# Mutating an antibody against CopZ

Target, the bacterial copper chaperone CopZ: MKSQIHLCQADIPTEILVFKTNLATKKRGKAAGHILNQNSSIVEWSIDMEDIDNVLRIVTSGNISEYQIIKMLRTNGFLCEILLD

Starting antibody Fv, with VH and VL each numbered sequentially: VH: DVQLQESGPSLVKPSQTLSLTCSVTGDVNIYSHGSWIRKFPGNRLEYMGYVTYSGSTLYNPSLKSRISITRDTSKNQYYLDLNSVTTEDTATYYCANRGLGYWGQGTLVTVSA VL: DIVLTQSPATLSVTPGNSVSLSCRASQSVRFRLHWYQQKSHESPRLLIKYDYFPESGIPSRFRGRGRGTRFRLSINSVETEDFGMYFCQQSSSSPLTFGGGTKLEIK

Co-folded model of the target and the binder:
């Protein structure tokens, strides 16, 4: 068996984490994106700036929690809270 | 890249067991668990279930008394057994990975007397 | 089971025009709505995952919108290769379910 980078052979699926934010502009979105891109547990992310909650969707490999993402963004001056639909 | 290919009979008689094989080729070490999906006449899709690399399964409750999904890791194959078939089981059967991003080409199975 | 209702059943469009396909869920799919394309004699192809994320290699003219129970797939400037069936699918609750499909056909 090969190393853990072959995730399809592990029983750990990808996860989706979703947040309400204040990422309403391209400038704020780019700044937040730079922060998110530094974390290897974040596979993909998207910001729906047209949504009233400025929804941030994060696909993760399962090694990062919602709390860690909230802390990451709040420490950098952004609003971020769990979005329950 | 990974490639999936269904194989098995195209005609099965009512009350028999429908048995299909999914063969996985290409980058097989990163796509190890498999799903089965079927498409009925009239374009209705039904998720049937999956098997993981470790052999754990999850079945659609509508099929749970009739379905068995198994695997042979040495052959890079997954298997579908559907017992006690009727004409309502006539469909095109697909294998796919768990995330449904990679699909086989599909095989039409007709259940007819 | 979560029921996904797609409308319209058939949508006729001239290439170059834009369209929007609807999918409604009987209950919230908790950000786990996916879109597939199936052309004649082909297998389903994953287009959009988790409401919004295009699969690798999907043209940017395909965009997912919506959340909760109401979703749309938009196709800007439809191309001739885009004609075929489109399905939504949810992975929020077992069993996974698909919508009944929308046929996109040439006008």
């Amino acid at each position: 068996m090969k190393s853990q980078i072959h995730l399809c052979q592990a029983d750990i699926p990808t996860e989706i984490l979703v947040f309400k934010t204040n990422l309403a502009t391209k400038k704020r979105g780019k700044a937040a994106g730079h922060i998110l891109n530094q974390n290897s547990s974040i596979v993909e992310w998207s910001i729906d700036m047209e949504d009233i909650d400025n929804v941030l969707r994060i696909v993760t490999s399962g090694n990062i929690s919602e709390y860690q993402i909230i802390k990451m963004l709040r420490t950098n001056g952004f609003l971020c809270e769990i979005l329950l639909d | 890249d990974v490639q999936l290919q269904e194989s098995g009979p195209s005609l099965v008689k009512p009350s028999q067991t429908l048995s299909l094989t999914c063969s996985v080729t290409g980058d097989v070490n990163i796509y190890s668990h498999g799903s089965w999906i079927r498409k009925f006449p009239g374009n209705r899709l039904e998720y049937m279930g999956y098997v993981t690399y470790s052999g754990s399964t999850l079945y659609n409750p509508s099929l749970k008394s009739r379905i068995s999904i198994t695997r042979d890791t040495s052959k890079n194959q997954y298997y579908l057994d559907l017992n006690s078939v009727t004409t309502e089981d006539t469909a095109t059967y697909y294998c796919a990975n768990r995330g449904l991003g990679y699909w086989g080409q599909g095989t039409l199975v007709t259940v007819s007397a | 089971d979560i029921v996904l209702t797609q409308s319209p059943a058939t949508l006729s469009v001239t290439p170059g025009n834009s369209v929007s396909l609807s999918c409604r869920a009987s209950q919230s799919v908790r950000f786990r709505l996916h879109w597939y394309q199936q052309k004649s004699h082909e297998s389903p192809r994953l287009l959009i995952k988790y409401d919004y994320f295009p699969e690798s290699g999907i043209p940017s003219r395909f965009r997912g919108r919506g959340r909760g129970t109401r979703f749309r797939l938009s196709i800007n400037s439809v191309e001739t290769e885009d004609f075929g069936m489109y399905f939504c699918q949810q992975s929020s609750s077992s069993p996974l379910t698909f919508g009944g499909g929308t046929k996109l056909e040439i006008k």

Every structure and outcome here is predicted, with no binding measurements behind it.

## VH Tyr31Asn, VL Tyr52Arg

Problem: VH Tyr31 has no steady contact, while VL Tyr52 rests against target Ser46. What happens with asparagine in place of Tyr31 and arginine in place of Tyr52?

Solution: Predicted affinity is far lower, and no reliable pose emerges to show why. The starting design remains the current lead.

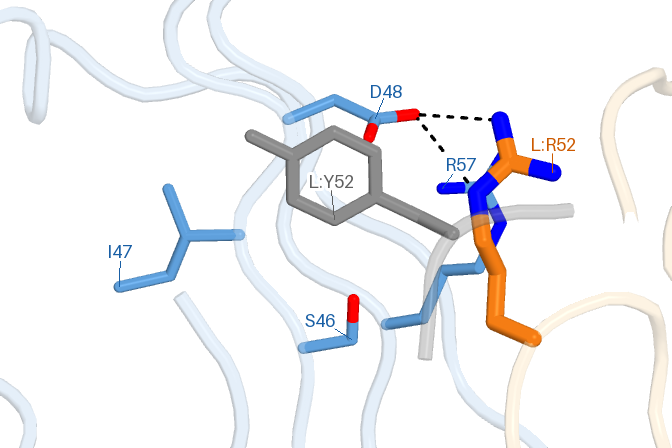
VL Tyr52Arg near target Ser46, Asp48 and Arg57, with the old side chain gray, the new orange and the target blue. In every panel, a dashed line is a polar contact in that particular model; some don't hold up in repeat predictions, and the text doesn't count them.

## VH Arg98Val, VL Tyr52Ile

Problem: VH Arg98 lacks a steady contact, and VL Tyr52 meets target Ser46. How do valine in place of Arg98 and isoleucine in place of Tyr52 fare?

Solution: Predicted affinity is higher, making this candidate the current lead. The pose shifts: Ile52 lies against target Arg57 and makes a backbone hydrogen bond to target Lys2. VL Arg67 gains packing against target Asp51 and a salt bridge to target Asp85. Val98 finds no steady partner, but neither mutation can be credited alone.

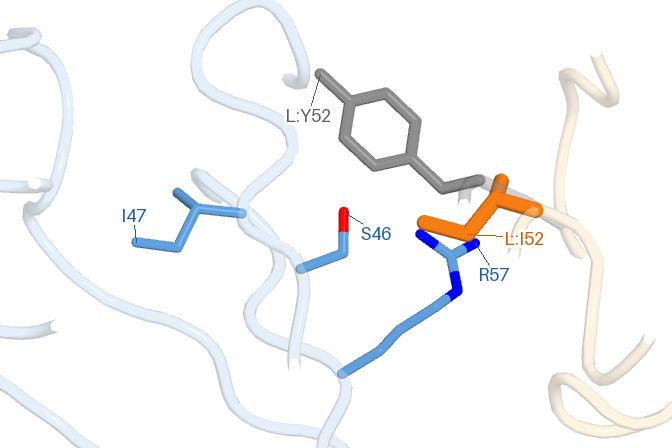
VL Tyr52Ile beside target Ser46, Ile47 and Arg57.

## VL Phe31Tyr, VL Lys49Asn

Problem: VL Phe31 nestles against target Val18, Leu83 and Asp85, and VL Lys49 salt-bridges target Glu44. What about tyrosine in place of Phe31 and asparagine in place of Lys49?

Solution: Predicted affinity is much lower, with the pose uncertain. Burying a hydroxyl or losing the charge pair could be responsible.

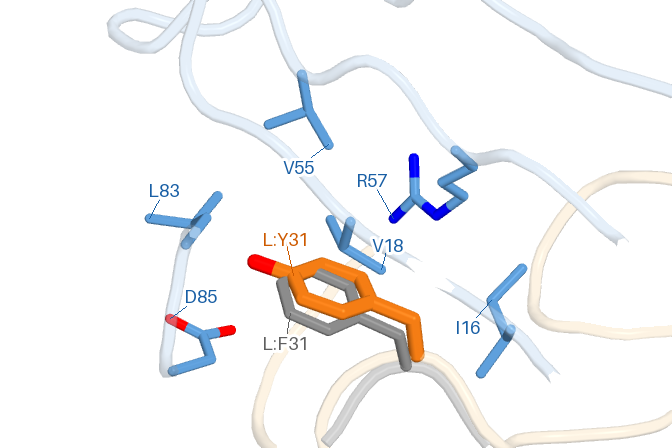
VL Phe31Tyr overlaid on the earlier pose, near target Val18, Leu83 and Asp85.

## VH Ser32Thr, VL Ile52Thr

Problem: VH Ser32 grazes target Asp11, and VL Ile52 contacts target Lys2 and Arg57. What does threonine in place of each do?

Solution: The candidate has far lower predicted affinity and no dependable pose. Crowding at VH 32 and poorer packing at VL 52 are both plausible.

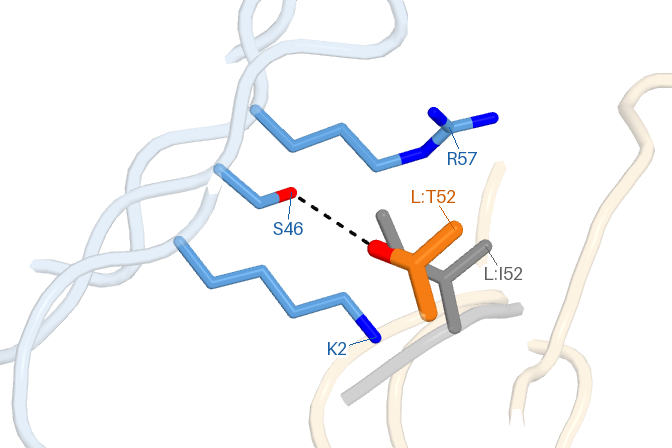
VL Ile52Thr with target Lys2, Ser46 and Arg57.

## VL Phe53Pro

Problem: VL Phe53, in CDR-L2, covers target strand residues Glu44, Trp45, Ser46, Arg57 and Val59. What follows from proline in place of Phe53?

Solution: Predicted affinity is far lower, without a trustworthy pose. Proline probably cannot cover this broad patch as an aromatic ring does.

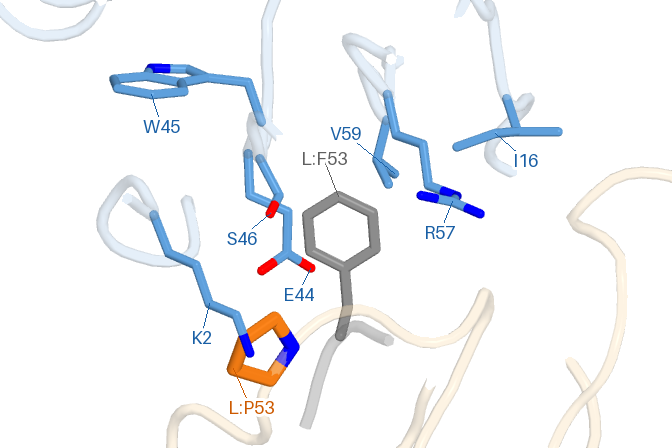
VL Phe53Pro overlaid on the earlier pose, near target Trp45, Arg57 and Val59.

## VH Asn29Ser, VH Ile30Pro

Problem: In CDR-H1, VH Asn29 has no steady partner and VH Ile30 brushes target Gln9 and Asp11. What about serine in place of Asn29 and proline in place of Ile30?

Solution: With higher predicted affinity, this becomes the current lead. Ser29 sits against target Asp11, while Pro30 makes no steady contact and may shape the loop. VL Arg67 moves its packing from target Asp51 to Asp85, and VL Asp51 loses its packing against target Arg57.

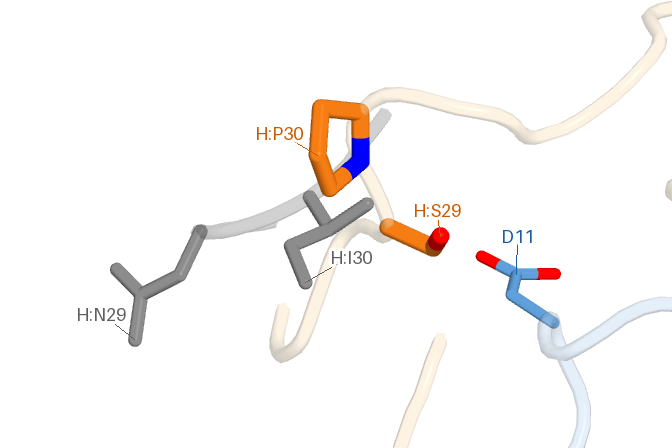
VH Asn29Ser and Ile30Pro near target Asp11, with the old binder overlaid on the new pose.

## VH Tyr102Leu, VL Phe53Glu

Problem: VH Tyr102 skims target Ala10, and VL Phe53 covers the patch around target Trp45. How do leucine in place of Tyr102 and glutamate in place of Phe53 fare?

Solution: Predicted affinity is much lower and the pose unresolved. Losing the ring at VL 53 may again matter, perhaps alongside repulsion from target Glu44.

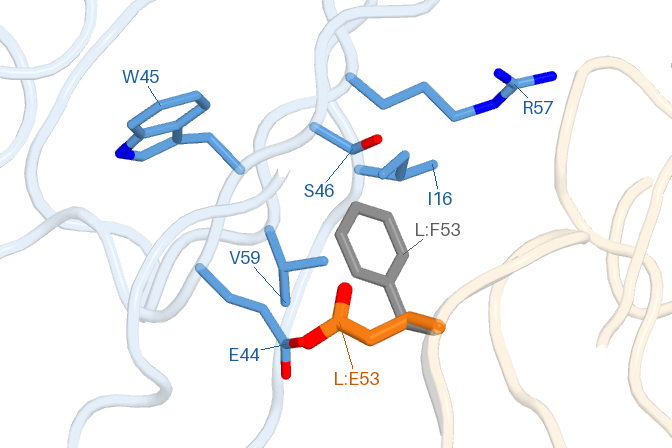
VL Phe53Glu overlaid on the earlier pose, near target Glu44, Trp45 and Arg57.

## VL Phe31Leu, VL Tyr50Ser

Problem: VL Phe31 now contacts target Val18, Arg57, Leu83 and Asp85. VL Tyr50 hydrogen-bonds to target Thr14 and leans on target Ile16 and Val59. What about leucine in place of Phe31 and serine in place of Tyr50?

Solution: Far lower predicted affinity results, with no reliable pose. Removing both rings probably sacrifices hydrophobic packing.

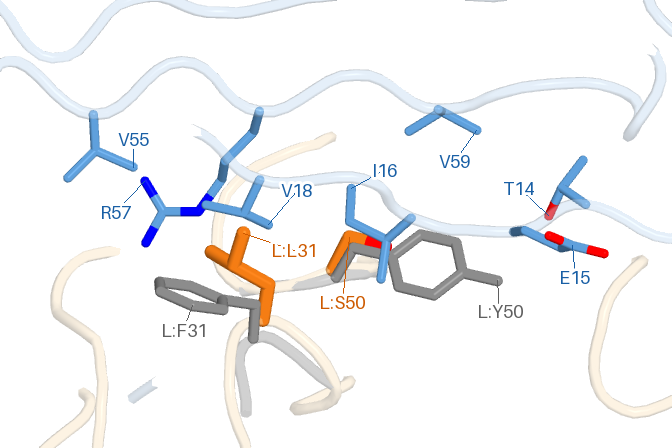
VL Phe31Leu and Tyr50Ser overlaid on the earlier pose, near target Thr14, Ile16 and Val18.

## VH Ser32Thr, VL Phe31Val

Problem: VH Ser32 now hydrogen-bonds to target Asp11, and VL Phe31 occupies the patch around target Val18. What follows from threonine in place of Ser32 and valine in place of Phe31?

Solution: Predicted affinity is far lower and the pose doubtful. Valine may be too small, though threonine could contribute.

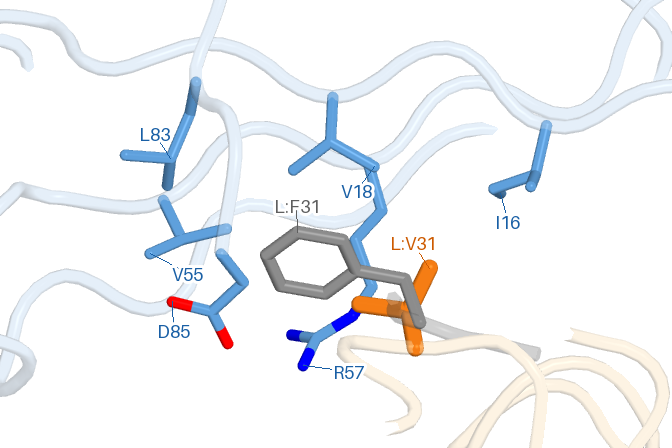
VL Phe31Val overlaid on the earlier pose, near target Val18 and Leu83.

## VL Phe31Leu

Problem: VL Phe31 touches target Val18, Arg57, Leu83 and Asp85. What does leucine in place of Phe31 do alone?

Solution: This mutation suffices for much lower predicted affinity, with no dependable pose. Hydrophobicity alone is apparently not enough here.

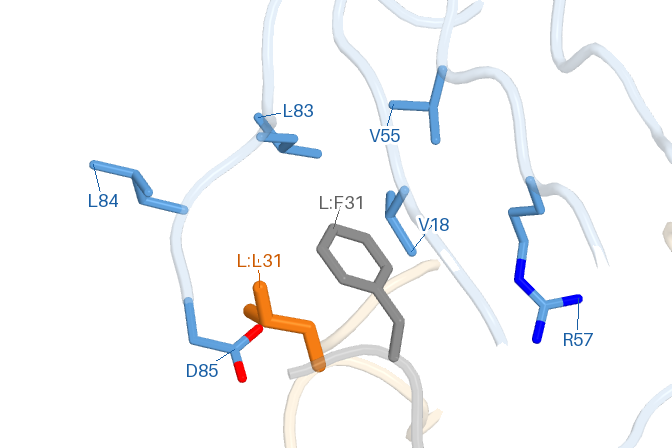
VL Phe31Leu among target Val18, Arg57, Leu83 and Asp85.

## VH Val28Thr

Problem: VH Val28 only grazes target Asp11. What happens with threonine in place of Val28?

Solution: Predicted affinity is essentially unchanged, so the current lead keeps valine. The similarly sized threonine makes no steady contact, suggesting a peripheral position.

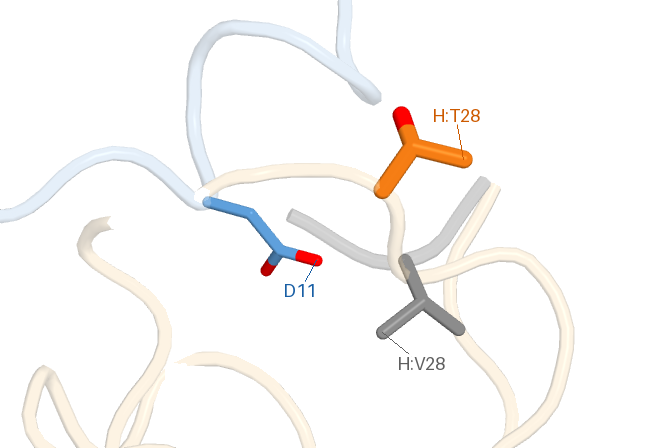
VH Val28Thr near target Asp11.

## VH Ser32Glu, VL Ile52Leu

Problem: VH Ser32 hydrogen-bonds to target Asp11, and VL Ile52 meets target Lys2 and Arg57. How do glutamate in place of Ser32 and leucine in place of Ile52 fare?

Solution: Predicted affinity ends up far lower, with the pose uncertain. Glutamate may repel target Asp11, or leucine's different branching may fit poorly.

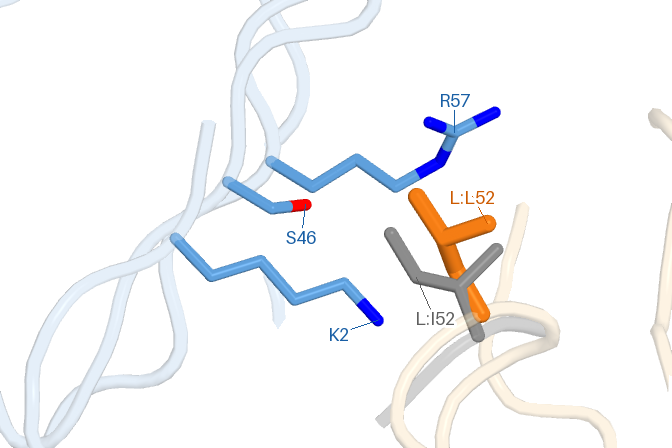
VL Ile52Leu with target Lys2, Ser46 and Arg57.

## VH Val98Lys, VL Ser28Lys

Problem: VH Val98 now rests on target Pro13, and VL Ser28 brushes target Asp85. What does lysine in place of each do?

Solution: Predicted affinity is lower. In a shifted pose, Lys98 only skims target Gln9 and Lys28 lies against target Asp85. Packing is lost between VL Phe31 and target Arg57, and between VL Arg67 and target Asp85. The losses likely outweigh the gain.

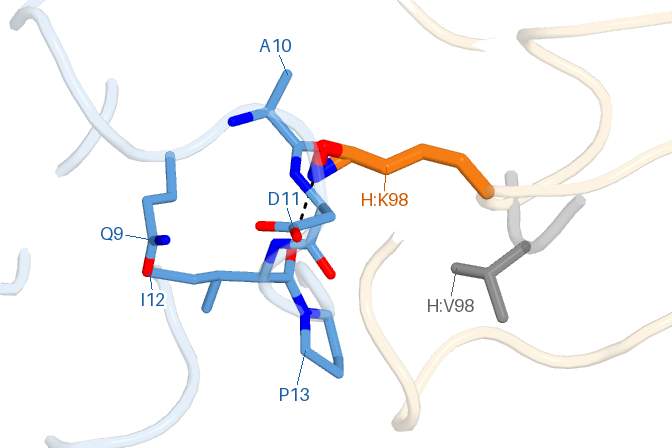
VH Val98Lys beside target Gln9 through Pro13.

## VH Ser29Ile, VL Ile52Arg

Problem: VH Ser29 touches target Asp11, and VL Ile52 contacts target Lys2 and Arg57. What about isoleucine in place of Ser29 and arginine in place of Ile52?

Solution: This candidate has much lower predicted affinity and no trustworthy pose. Arginine may be repelled by those positive target residues, but neither mutation is tested alone.

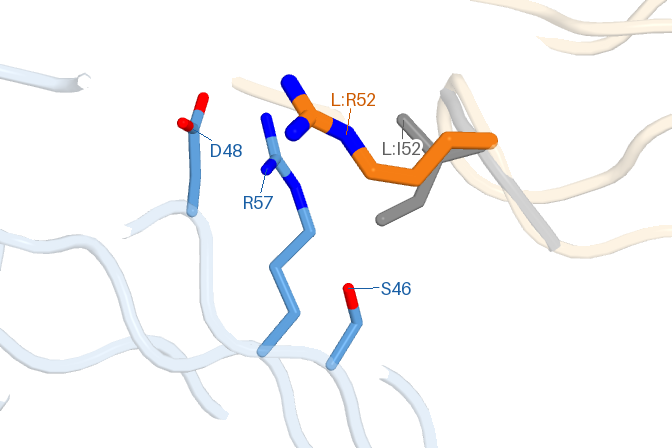
VL Ile52Arg overlaid on the earlier pose, near target Ser46, Asp48 and Arg57.

## VL Phe31Ile

Problem: VL Phe31 sits against target Val18, Arg57, Leu83 and Asp85. How does isoleucine in place of Phe31 fare?

Solution: Predicted affinity is far lower and the pose unresolved. As with leucine, the missing flat ring is the likely cause.

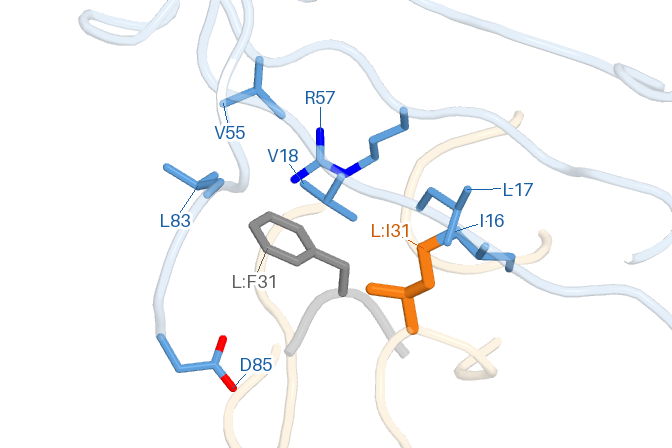
VL Phe31Ile among target Val18, Arg57, Leu83 and Asp85.

## VL Pro54Glu

Problem: VL Pro54 lightly touches target Lys2 and Ile5. What happens with glutamate in place of Pro54?

Solution: Predicted affinity is higher, and this candidate becomes the current lead. Glu54 forms a salt bridge with target Lys2, probably improving on a marginal contact by pairing opposite charges.

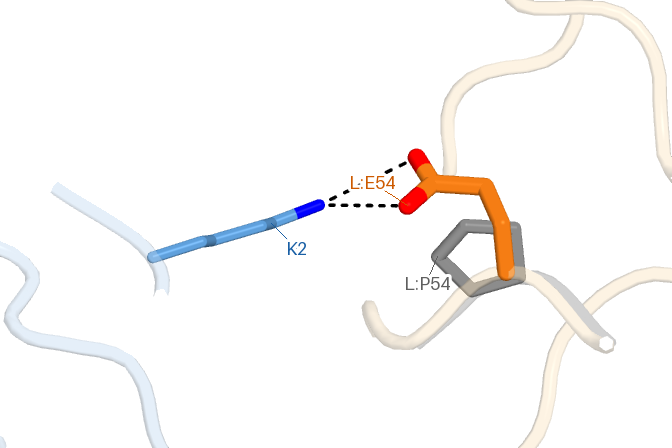
VL Pro54Glu beside target Lys2.

## What CopZ wants from a binder

The best design carries VH Ser29, Pro30 and Val98 with VL Ile52 and Glu54: VH: DVQLQESGPSLVKPSQTLSLTCSVTGDVSPYSHGSWIRKFPGNRLEYMGYVTYSGSTLYNPSLKSRISITRDTSKNQYYLDLNSVTTEDTATYYCANVGLGYWGQGTLVTVSA VL: DIVLTQSPATLSVTPGNSVSLSCRASQSVRFRLHWYQQKSHESPRLLIKYDIFEESGIPSRFRGRGRGTRFRLSINSVETEDFGMYFCQQSSSSPLTFGGGTKLEIK

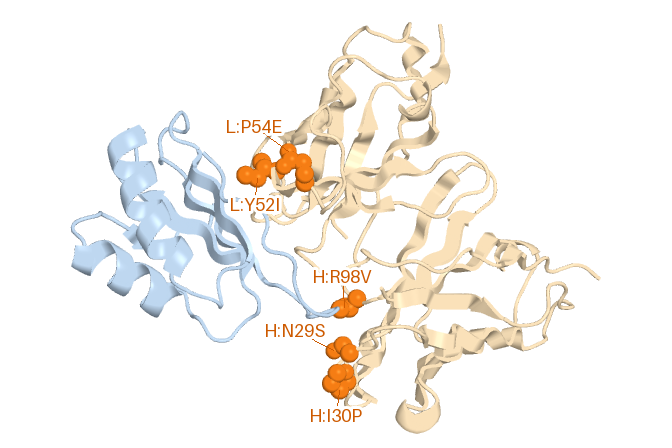
The final complex, with CopZ pale blue, the binder pale orange and side chains that differ from the start as orange spheres.

This design's predicted affinity is far higher than the starting design's, with moderate confidence in the modelled interface.

VL carries most of that interface. The predictions favor phenylalanine at VL 31 and 53 against the target's strands, with VL Tyr50 and Ile52 adding packing and hydrogen bonds. They also favor complementary charges: VL Lys49 with target Glu44, VL Asp51 with target Arg57, VL Glu54 with target Lys2, and VL Arg67 with target Asp51, Asp53 and Asp85. Small polar VH residues appear to suit target Asp11, which accepts a hydrogen bond from VH Asn97.

The predictions most clearly disfavor leucine or isoleucine at VL 31 and proline at VL 53. Paired mutations also caution, less firmly, against arginine at VL 52, glutamate at VL 53 and enlarging VH Ser32.